# Mutating a minibinder against a putative pre-16S rRNA nuclease

The target is a putative pre-16S rRNA nuclease from a Planctomycetota bacterium.

Target sequence: MGAVLALDYGTKRVGVAVTDSDRRYVFPRDTLTRTTPEDDLAALRAIVGDDGVDLMVVGVPFNADGTEGPMAKTAREWGGKLAEALGLPCEWVDERYTSQEAEEGLRETYPKNTRKRRMLRDRAAAVLILKTWMEHGPCD

Starting binder sequence: DRRRELFERAYRRFRERALRLRERALRRAPTEREREEIVEQVELLFFVVREQADPDDVESSIELFRLGLERLRRRLERTVRRFARRRQ

The two are predicted to dock like this:
């Protein structure tokens, strides 16, 4: 059993997080600044090798009503192509649930520091995708 | 209390170590923005550790934080080695 790689799709940046090899703990990785598809793939392949990744999970930004809009469709297309190129199975995580849990945890930890909550919220997405996957499993 | 003090000490030590590692990788003093980025990574690690660790077990939380920092250290050292190879 190897580590799990979580990706949070963006047009300019991709959020990245990994588990340890026992899939017990989640650790953040530096956000990937996208350049070319070839360079992006090489960077992710290096992470896959460095951390011993054998499963990829990708967040899906559902609409509030549970339907998939253009952003969700793009994330699925991007994630599917990437998983195929990396030779990894791919699972999906509903991002609506991650946003709710993130906000609750941030308010409990930093009740008076709105700036820090915003900074962490923006950078924590891939970590939260992995935590959701570990706690609730993938979505369809 | 004592638990809070231990966490704050650990946080400060890990932040300073991360900043030194970043400076080594850059081979120059980091800019203000570069310092902010590494501090944000340590803050993110601290938050992630608190969300995963047993709130009643400070020692396990500090150990998890240490493991996360060690993973960061290894990544920064790989960057230094890759940069040195390209210069040869």
């Amino acid at each position: 059993m190897g580590a799990v790689l979580a990706l949070d799709y963006g047009t300019k940046r991709v959020g990245v997080a990994v588990t340890d090899s026992d899939r017990r703990y989640v650790f953040p990785r530096d956000t990937l600044t996208r350049t070319t598809p070839e360079d992006d793939l090489a960077a992710l392949r290096a992470i896959v090798g460095d951390d011993g990744v054998d499963l990829m999970v990708v967040g899906v930004p559902f609409n509030a009503d549970g339907t998939e809009g253009p952003m969700a469709k793009t994330a699925r297309e991007w994630g599917g192509k990437l998983a195929e190129a990396l030779g990894l199975p791919c699972e999906w995580v509903d991002e609506r649930y991650t946003s709710q849990e993130a906000e609750e945890g941030l308010r409990e930890t930093y009740p008076k520091n709105t700036r820090k909550r915003r900074m962490l919220r923006d950078r924590a997405a891939a970590v939260l995708i992995l935590k959701t996957w570990m706690e609730h499993g993938p979505c369809d | 209390d004592r638990r809070r003090e231990l966490f704050e000490r650990a946080y400060r030590r890990f932040r300073e170590r991360a900043l030194r590692l970043r400076e080594r990788a850059l081979r120059r003093a980091p800019t203000e923005r570069e310092r902010e980025e590494i501090v944000e990574q340590v803050e993110l690690l601290f938050f992630v550790v608190r969300e995963q660790a047993d709130p009643d077990d400070v020692e396990s939380s500090i150990e998890l934080f240490r493991l996360g920092l060690e993973r960061l250290r290894r990544r920064l050292e790989r960057t230094v080695r890759r940069f040195a190879r390209r210069r040869q």

Every structure and binding outcome here is a prediction from a modeled interface, not a measurement.

## Step 1: Glu43Thr

The predicted binding outcome for Glu43Thr is a wash against the parent sequence, meaning the best binder so far. In binder helix 2, Glu43 forms a salt bridge with target Lys116. Threonine gives up the charge but packs against target Lys116 and Leu120, which may compensate. The starting design remains the parent.

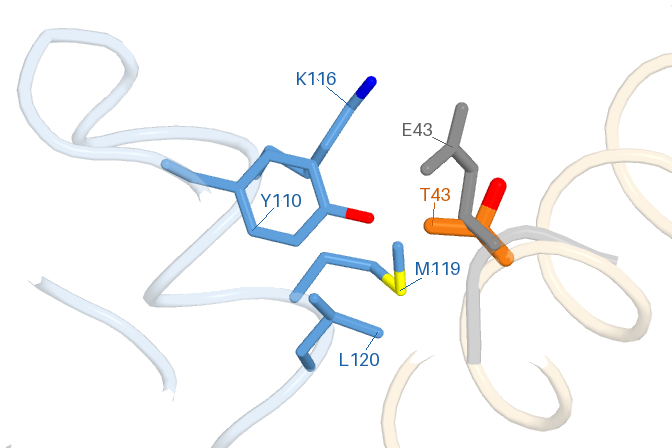
Glu43Thr, with the old side chain in gray, the new one in orange, and target Tyr110, Lys116, Met119 and Leu120 in blue. Only one of the repeated predictions is pictured each time, with dashes for its possible hydrogen bonds; the description keeps to bonds found in a majority of the models.

## Step 2: Glu43Ala and Leu44Glu

With Glu43Ala and Leu44Glu, predicted binding moves downward. Ala43 loses the salt bridge to target Lys116. Its helix 2 neighbor, Leu44, nestles among target Pro28, Leu120, Arg123 and Ala124, whereas Glu44 keeps only Pro28 and a new salt bridge to Arg123. Putting a charge in this largely nonpolar site is a plausible cost, though neither mutation is isolated. Both are dropped.

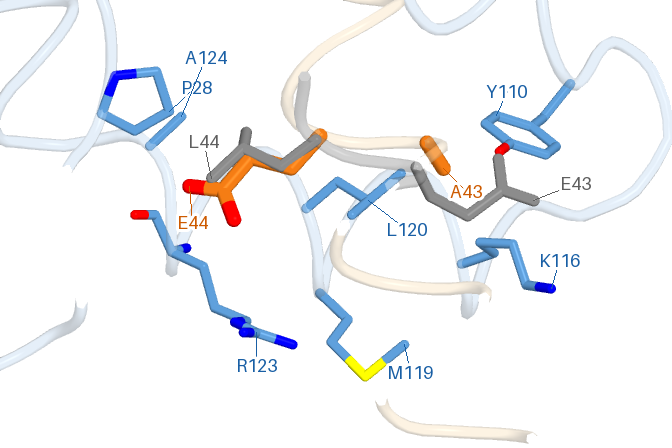
Glu43Ala and Leu44Glu with target Pro28, Lys116, Leu120, Arg123 and Ala124.

## Step 3: Arg82Glu

The modeled interaction between the target and the Arg82Glu variant is essentially unaffected. Arg82, late in binder helix 3, pairs with target Asp50, while glutamate finds no lasting partner. This salt bridge seems dispensable, perhaps because water competes well for charges at the edge of an interface. The parent stands.

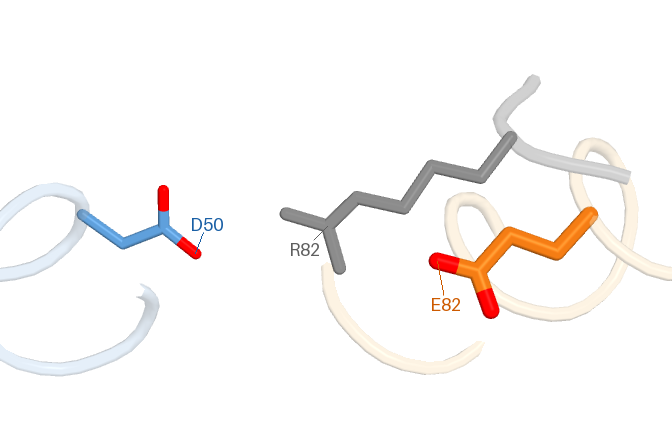
Arg82Glu with target Asp50.

## Step 4: Glu43Ser and Phe46Leu

Glu43Ser with Phe46Leu is predicted to be a neutral change. In helix 2, Ser43 trades the salt bridge to target Lys116 for a backbone hydrogen bond with target Thr109 and packing on Tyr110. Phe46 only grazes that tyrosine, while Leu46 rests on Thr109. The exchanges appear to balance, again suggesting that the Lys116 bridge is replaceable. Neither mutation is kept.

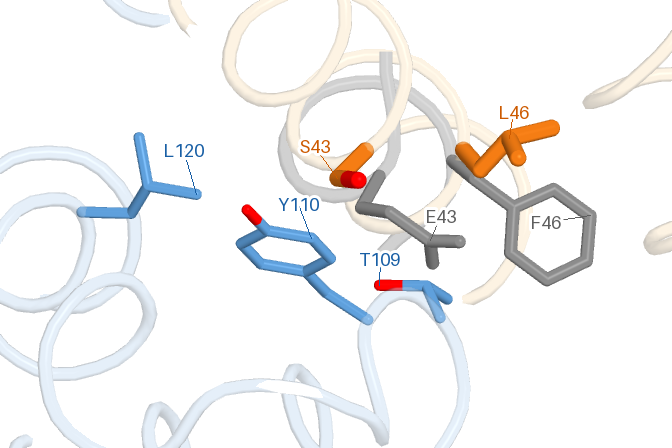
Glu43Ser and Phe46Leu with target Thr109, Tyr110 and Leu120, the old binder overlaid on the new pose.

## Step 5: Glu37Asp and Gly68Pro

Once Glu37Asp and Gly68Pro are introduced, the predicted interaction weakens. In the parent, Glu37 of helix 2 has no stable target contact, and Gly68 of helix 3 just brushes target Phe27. The variant cannot be placed reliably on the target, so its contacts are unknown. Proline lacks the backbone NH that a helix needs and may distort helix 3, but Asp37 could also contribute. Both are discarded.

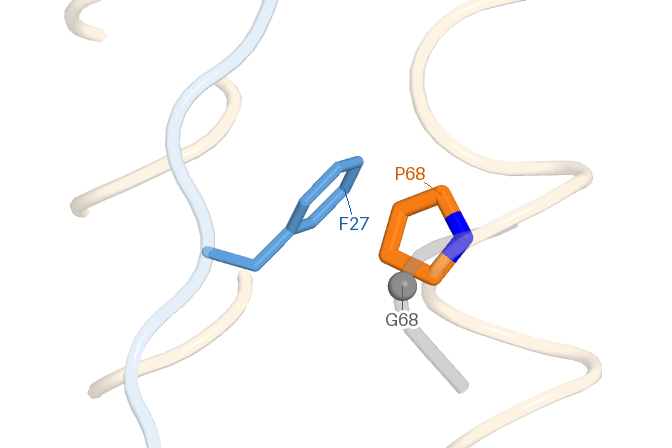
Gly68Pro with target Phe27.

## Step 6: Gln41Glu

Compared with the parent sequence, Gln41Glu gives a large gain in predicted binding. Gln41, in helix 2, lightly touches target Asp30, and Glu41 instead lightly touches target Arg123. A negative charge may suit the neighborhood of that arginine, although no salt bridge appears.

Helix 3 also settles differently. Binder Ser60 gains a backbone hydrogen bond with target Tyr25, binder Leu67 packs on target Phe27, and binder Arg75 no longer crowds the like charge of target Arg29. Binder Arg78 loses its bridge to target Asp50. The benefit may therefore be largely indirect. This variant becomes the parent sequence.

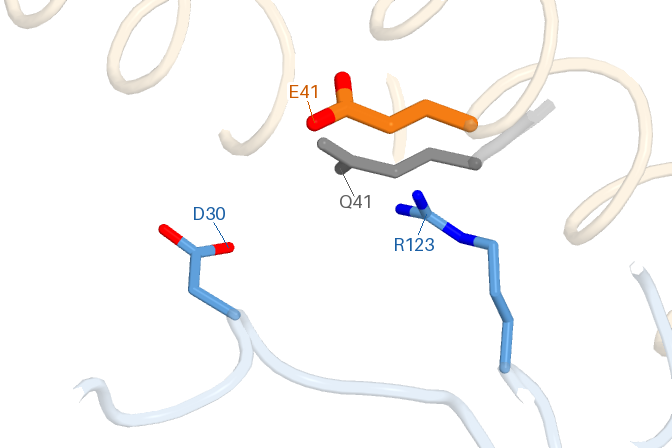
Gln41Glu with target Asp30 and Arg123.

## Step 7: Glu40Gly

Glu40Gly sends predicted binding sharply downward. From helix 2, Glu40 lies against target Met119 and forms a salt bridge with target Arg123. Glycine can do neither, and its flexibility may also loosen the helix. The hydrogen bond between binder Ser60 and target Tyr25 disappears too. Glu40 stays.

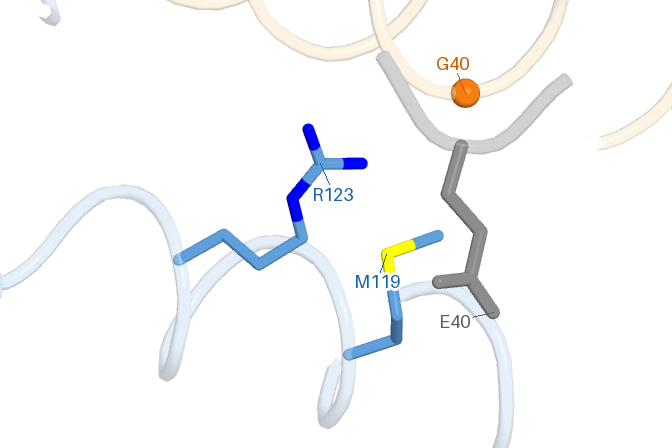
Glu40Gly with target Met119 and Arg123.

## Step 8: Leu67Ala

The modeled interaction with the target suffers badly in the Leu67Ala variant. Leu67, in helix 3, covers the aromatic residues Tyr25 and Phe27 of the target, while alanine scarcely reaches Phe27. Binder Ser60 again loses its hydrogen bond. The short side chain probably leaves a gap over this hydrophobic surface, and the parent keeps its leucine.

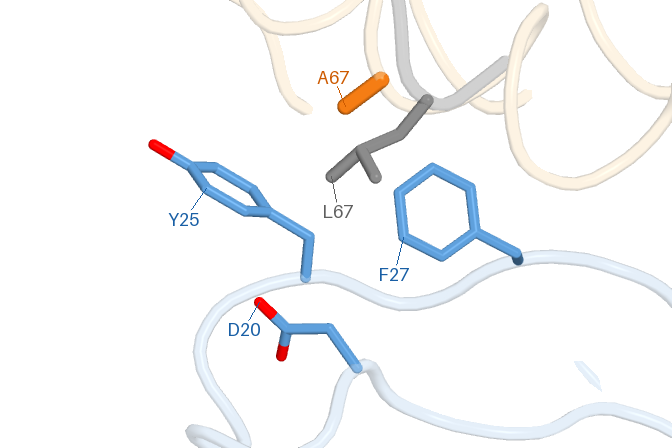
Leu67Ala with target Asp20, Tyr25 and Phe27.

## Step 9: Glu40Leu and Leu64Tyr

Together, Glu40Leu and Leu64Tyr are a predicted setback. Leu40 still packs on target Met119 but cannot form the salt bridge to Arg123. In helix 3, Tyr64 retains leucine's contacts with target Tyr25 and Phe27, and adds packing on target Val26 and a hydrogen bond to its backbone. Meanwhile, binder Gln52 and Ser60 lose their contacts with Tyr25. The missing charge fits the Glu40Gly result, but the bulkier tyrosine may share responsibility. Neither is adopted.

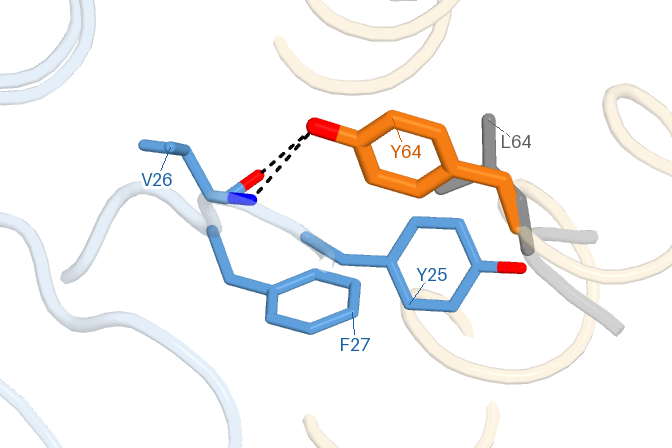
Leu64Tyr with target Tyr25, Val26 and Phe27.

## Step 10: Arg75Met and Arg78Val

With Arg75Met and Arg78Val in place, the predicted interaction strengthens. Both helix 3 arginines form salt bridges with target Asp30, and Arg75 also hydrogen bonds to the backbone of target Arg29. Yet each sits near a positive charge on the target, Arg75 near Arg123 and Arg78 near Arg29.

Met75 now packs on Arg29 and Asp30, and Val78 on Asp30. Relief from repulsion plausibly outweighs the lost polar bonds, although the share of each mutation is unknown. Both join Gln41Glu in the new parent sequence.

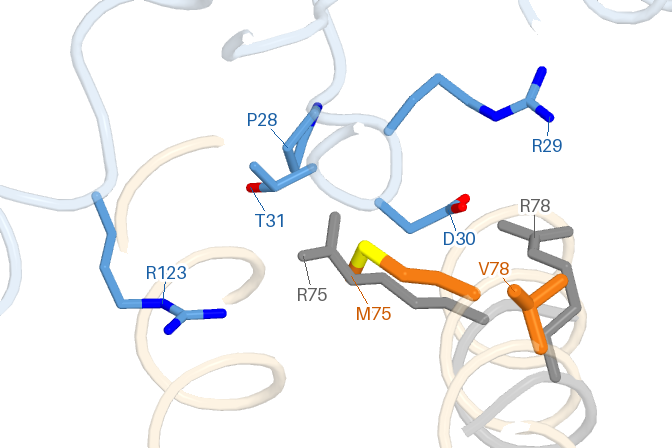
Arg75Met and Arg78Val with target Arg29, Asp30 and Arg123.

## Step 11: Leu26Thr and Gly68Gln

Against this parent, Leu26Thr with Gly68Gln produces a large loss in predicted binding. Binder position 26, in helix 1, makes no steady contact with the target in either form. Gln68 packs on target Phe27, which glycine only skims, but binder Ser60 loses its hydrogen bond and binder Arg71 comes close to target Arg29. Crowding at position 68 or a change in the binder's own packing could be responsible. Both mutations are dropped.

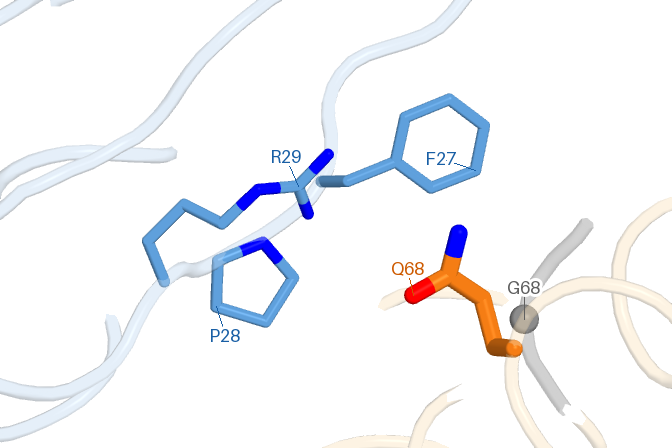
Gly68Gln with target Phe27, Pro28 and Arg29.

## Step 12: Leu44Ile

For Leu44Ile, the direction of predicted binding is downward. Isoleucine keeps target Leu120 and Arg123 and picks up Met119, but lets go of Pro28 and Ala124. Binder Glu40 also loses its salt bridge to Arg123. Isoleucine is as large as leucine but branches nearer the backbone, so this site seems to select for shape as well as hydrophobicity. Leu44 is retained.

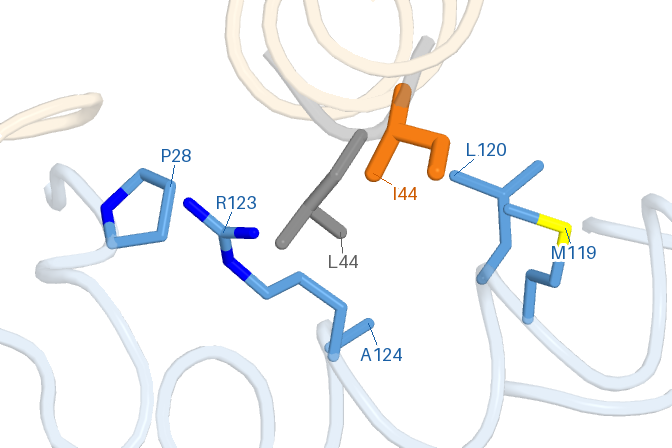
Leu44Ile with target Pro28, Met119, Leu120, Arg123 and Ala124.

## Step 13: Glu36Asp and Leu45Phe

The computed interaction suffers when the binder carries Glu36Asp and Leu45Phe, both in helix 2. Position 36 has no persistent target contact before or after. Phe45 packs on target Phe27 and Pro28, which leucine barely reaches, while binder Leu67 loses its hold on Phe27. The two side chains may compete for that ring, but this pair cannot show which mutation is costly. The parent is unchanged.

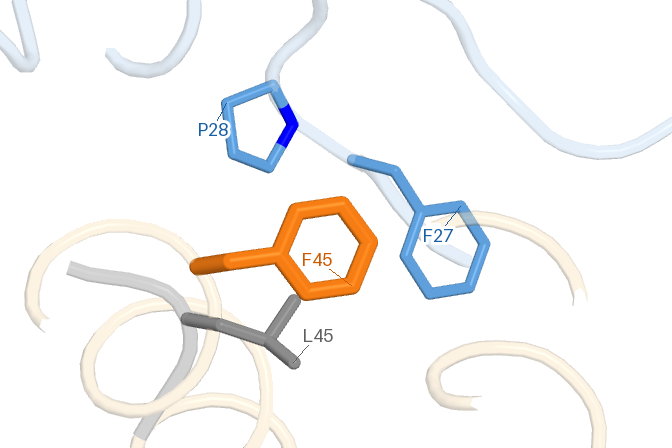
Leu45Phe with target Phe27 and Pro28.

## Step 14: Val48Gly

Val48Gly is a major predicted setback. Val48, in helix 2, fits against target Val26, Pro28 and Val127, and glycine retains only a faint touch of Val127. Removing the side chain likely opens a cavity in the hydrophobic center of the interface and makes the helix more flexible. Valine stays.

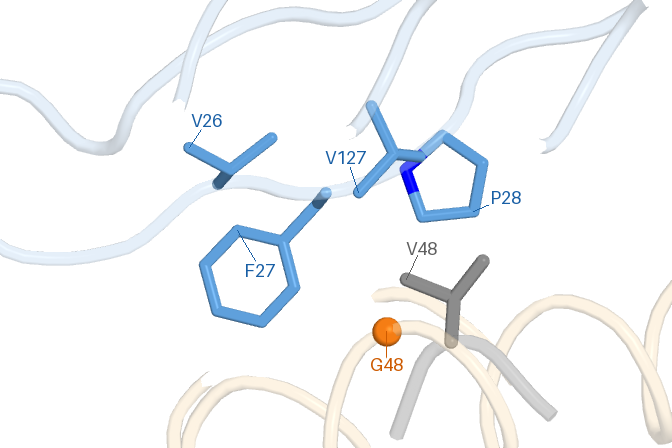
Val48Gly with target Val26, Phe27, Pro28 and Val127.

## Step 15: Leu67Ala

Once Leu67Ala is introduced into the current parent, the predicted interaction weakens greatly. Here Leu67 spans target Asp20, Tyr25 and Phe27, whereas alanine packs on Phe27 alone. A large loss in both backgrounds supports the inference that this position needs leucine's reach. The mutation is not kept.

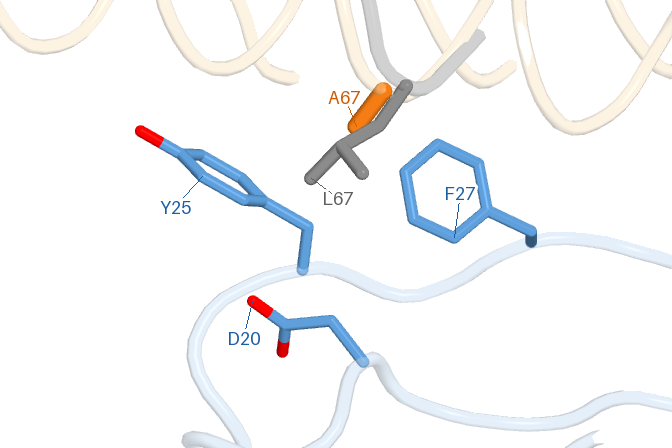
Leu67Ala with target Asp20, Tyr25 and Phe27.

## Step 16: Glu51Val

Relative to the parent sequence, the predicted outcome for Glu51Val is a large loss. Binder Glu51, in helix 2, makes only glancing contact with target Gly105, Thr109 and Lys131. Valine packs on target Ala102 and Lys131, while binder Glu40 loses its bridge to target Arg123. Glutamate may offer a useful attraction to Lys131 even without a salt bridge, and it favors a helix more than valine does. Glu51 remains.

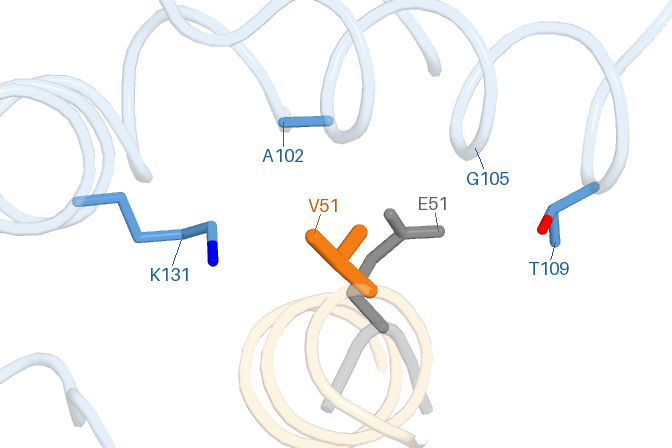
Glu51Val with target Ala102, Gly105, Thr109 and Lys131.

## Step 17: Gly68Gln

With Gly68Gln alone, predicted binding heads steeply downward. Glutamine packs on target Phe27 and hydrogen bonds to the backbone of target Val26, yet binder Glu40 comes away from target Arg123. This mutation is thus enough to produce a loss like that of step 11. Glycine probably lets helix 3 lie close to the target, leaving little room for a larger residue. The parent keeps it.

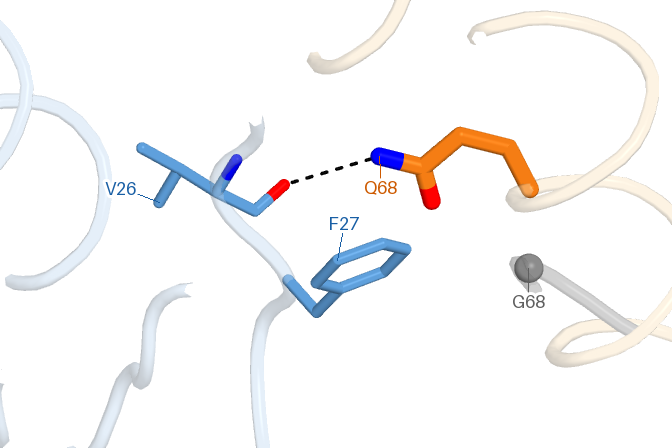
Gly68Gln with target Val26 and Phe27.

## Step 18: Arg3Tyr and Glu51Val

The modeled interaction suffers heavily with Arg3Tyr and Glu51Val. Neither arginine nor tyrosine at position 3, in helix 1, engages the target, and Val51 now packs on target Gly105. Because Glu51Val alone is already very unfavorable, it is the likelier cause. Binder Glu40 keeps its salt bridge this time, so losing that bridge cannot explain both results. Neither mutation is carried forward.

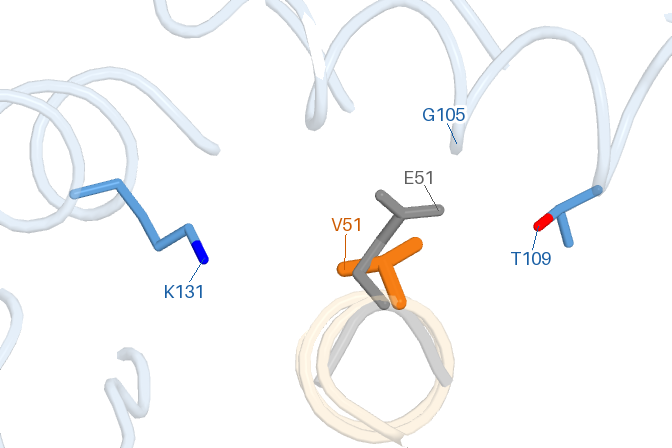
Glu51Val with target Gly105, Thr109 and Lys131.

## Step 19: Glu36Asp

On its own, Glu36Asp is a severe predicted setback. Neither residue has a steady target contact, though binder Phe47 shifts from target Leu120 toward Gly105 and binder Arg74 approaches target Arg29. The contacts do not explain so large an effect, and aspartate's weaker helix preference is only one possibility. The milder loss in step 13 therefore need not come from Leu45Phe, which may even soften it. The parent stands.

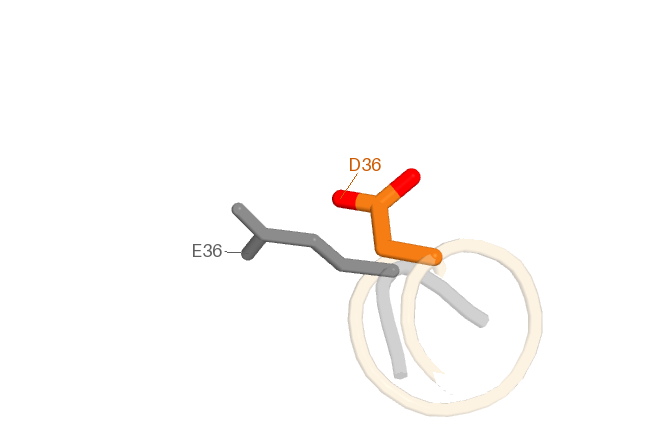
Glu36Asp, with no target residue close enough to be drawn.

## The resulting design

The best design is the one from step 10, carrying Gln41Glu, Arg75Met and Arg78Val. Its interface is modeled with confidence, and it is predicted to bind far better than the starting design.

Final binder sequence: DRRRELFERAYRRFRERALRLRERALRRAPTEREREEIVEEVELLFFVVREQADPDDVESSIELFRLGLERLRRMLEVTVRRFARRRQ

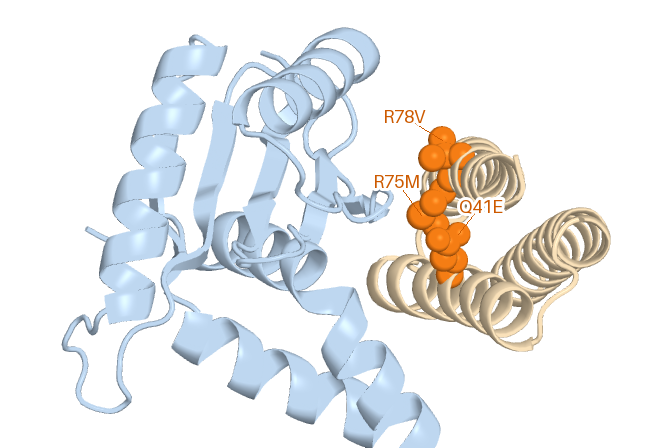
The whole final complex, with the target in pale blue, the binder in pale orange, and side chains that differ from the start as orange spheres.

## What this target wants from a binder

The predictions favor a closely fitted hydrophobic center. On binder helix 2, Leu44 sits among target Pro28, Leu120, Arg123 and Ala124, and Val48 covers target Val26, Pro28 and Val127. On helix 3, Leu67 reaches across target Tyr25 and Phe27, with tiny Gly68 beside it. Binder Phe47, Gln52, Ser60, Leu64 and Arg71 add to the modeled interface, though none is tested alone.

Around this center, the predictions favor glutamate at binder positions 40 and 41, near target Arg123, and at 51, near target Lys131. Glutamate is also preferred to aspartate at 36, for unclear reasons. At binder positions 75 and 78, the uncharged pair of methionine and valine suits target Arg29 and Asp30 better than two arginines do. The salt bridges from binder positions 43 and 82 appear optional.

The changes to avoid, by these predictions, are shrinking binder Val48 or Leu67, reshaping Leu44 or probably giving it a charge, enlarging Gly68, and stripping the acidic side chain from position 40 or 51. An added contact is favored only when the rest of the interface can accommodate it.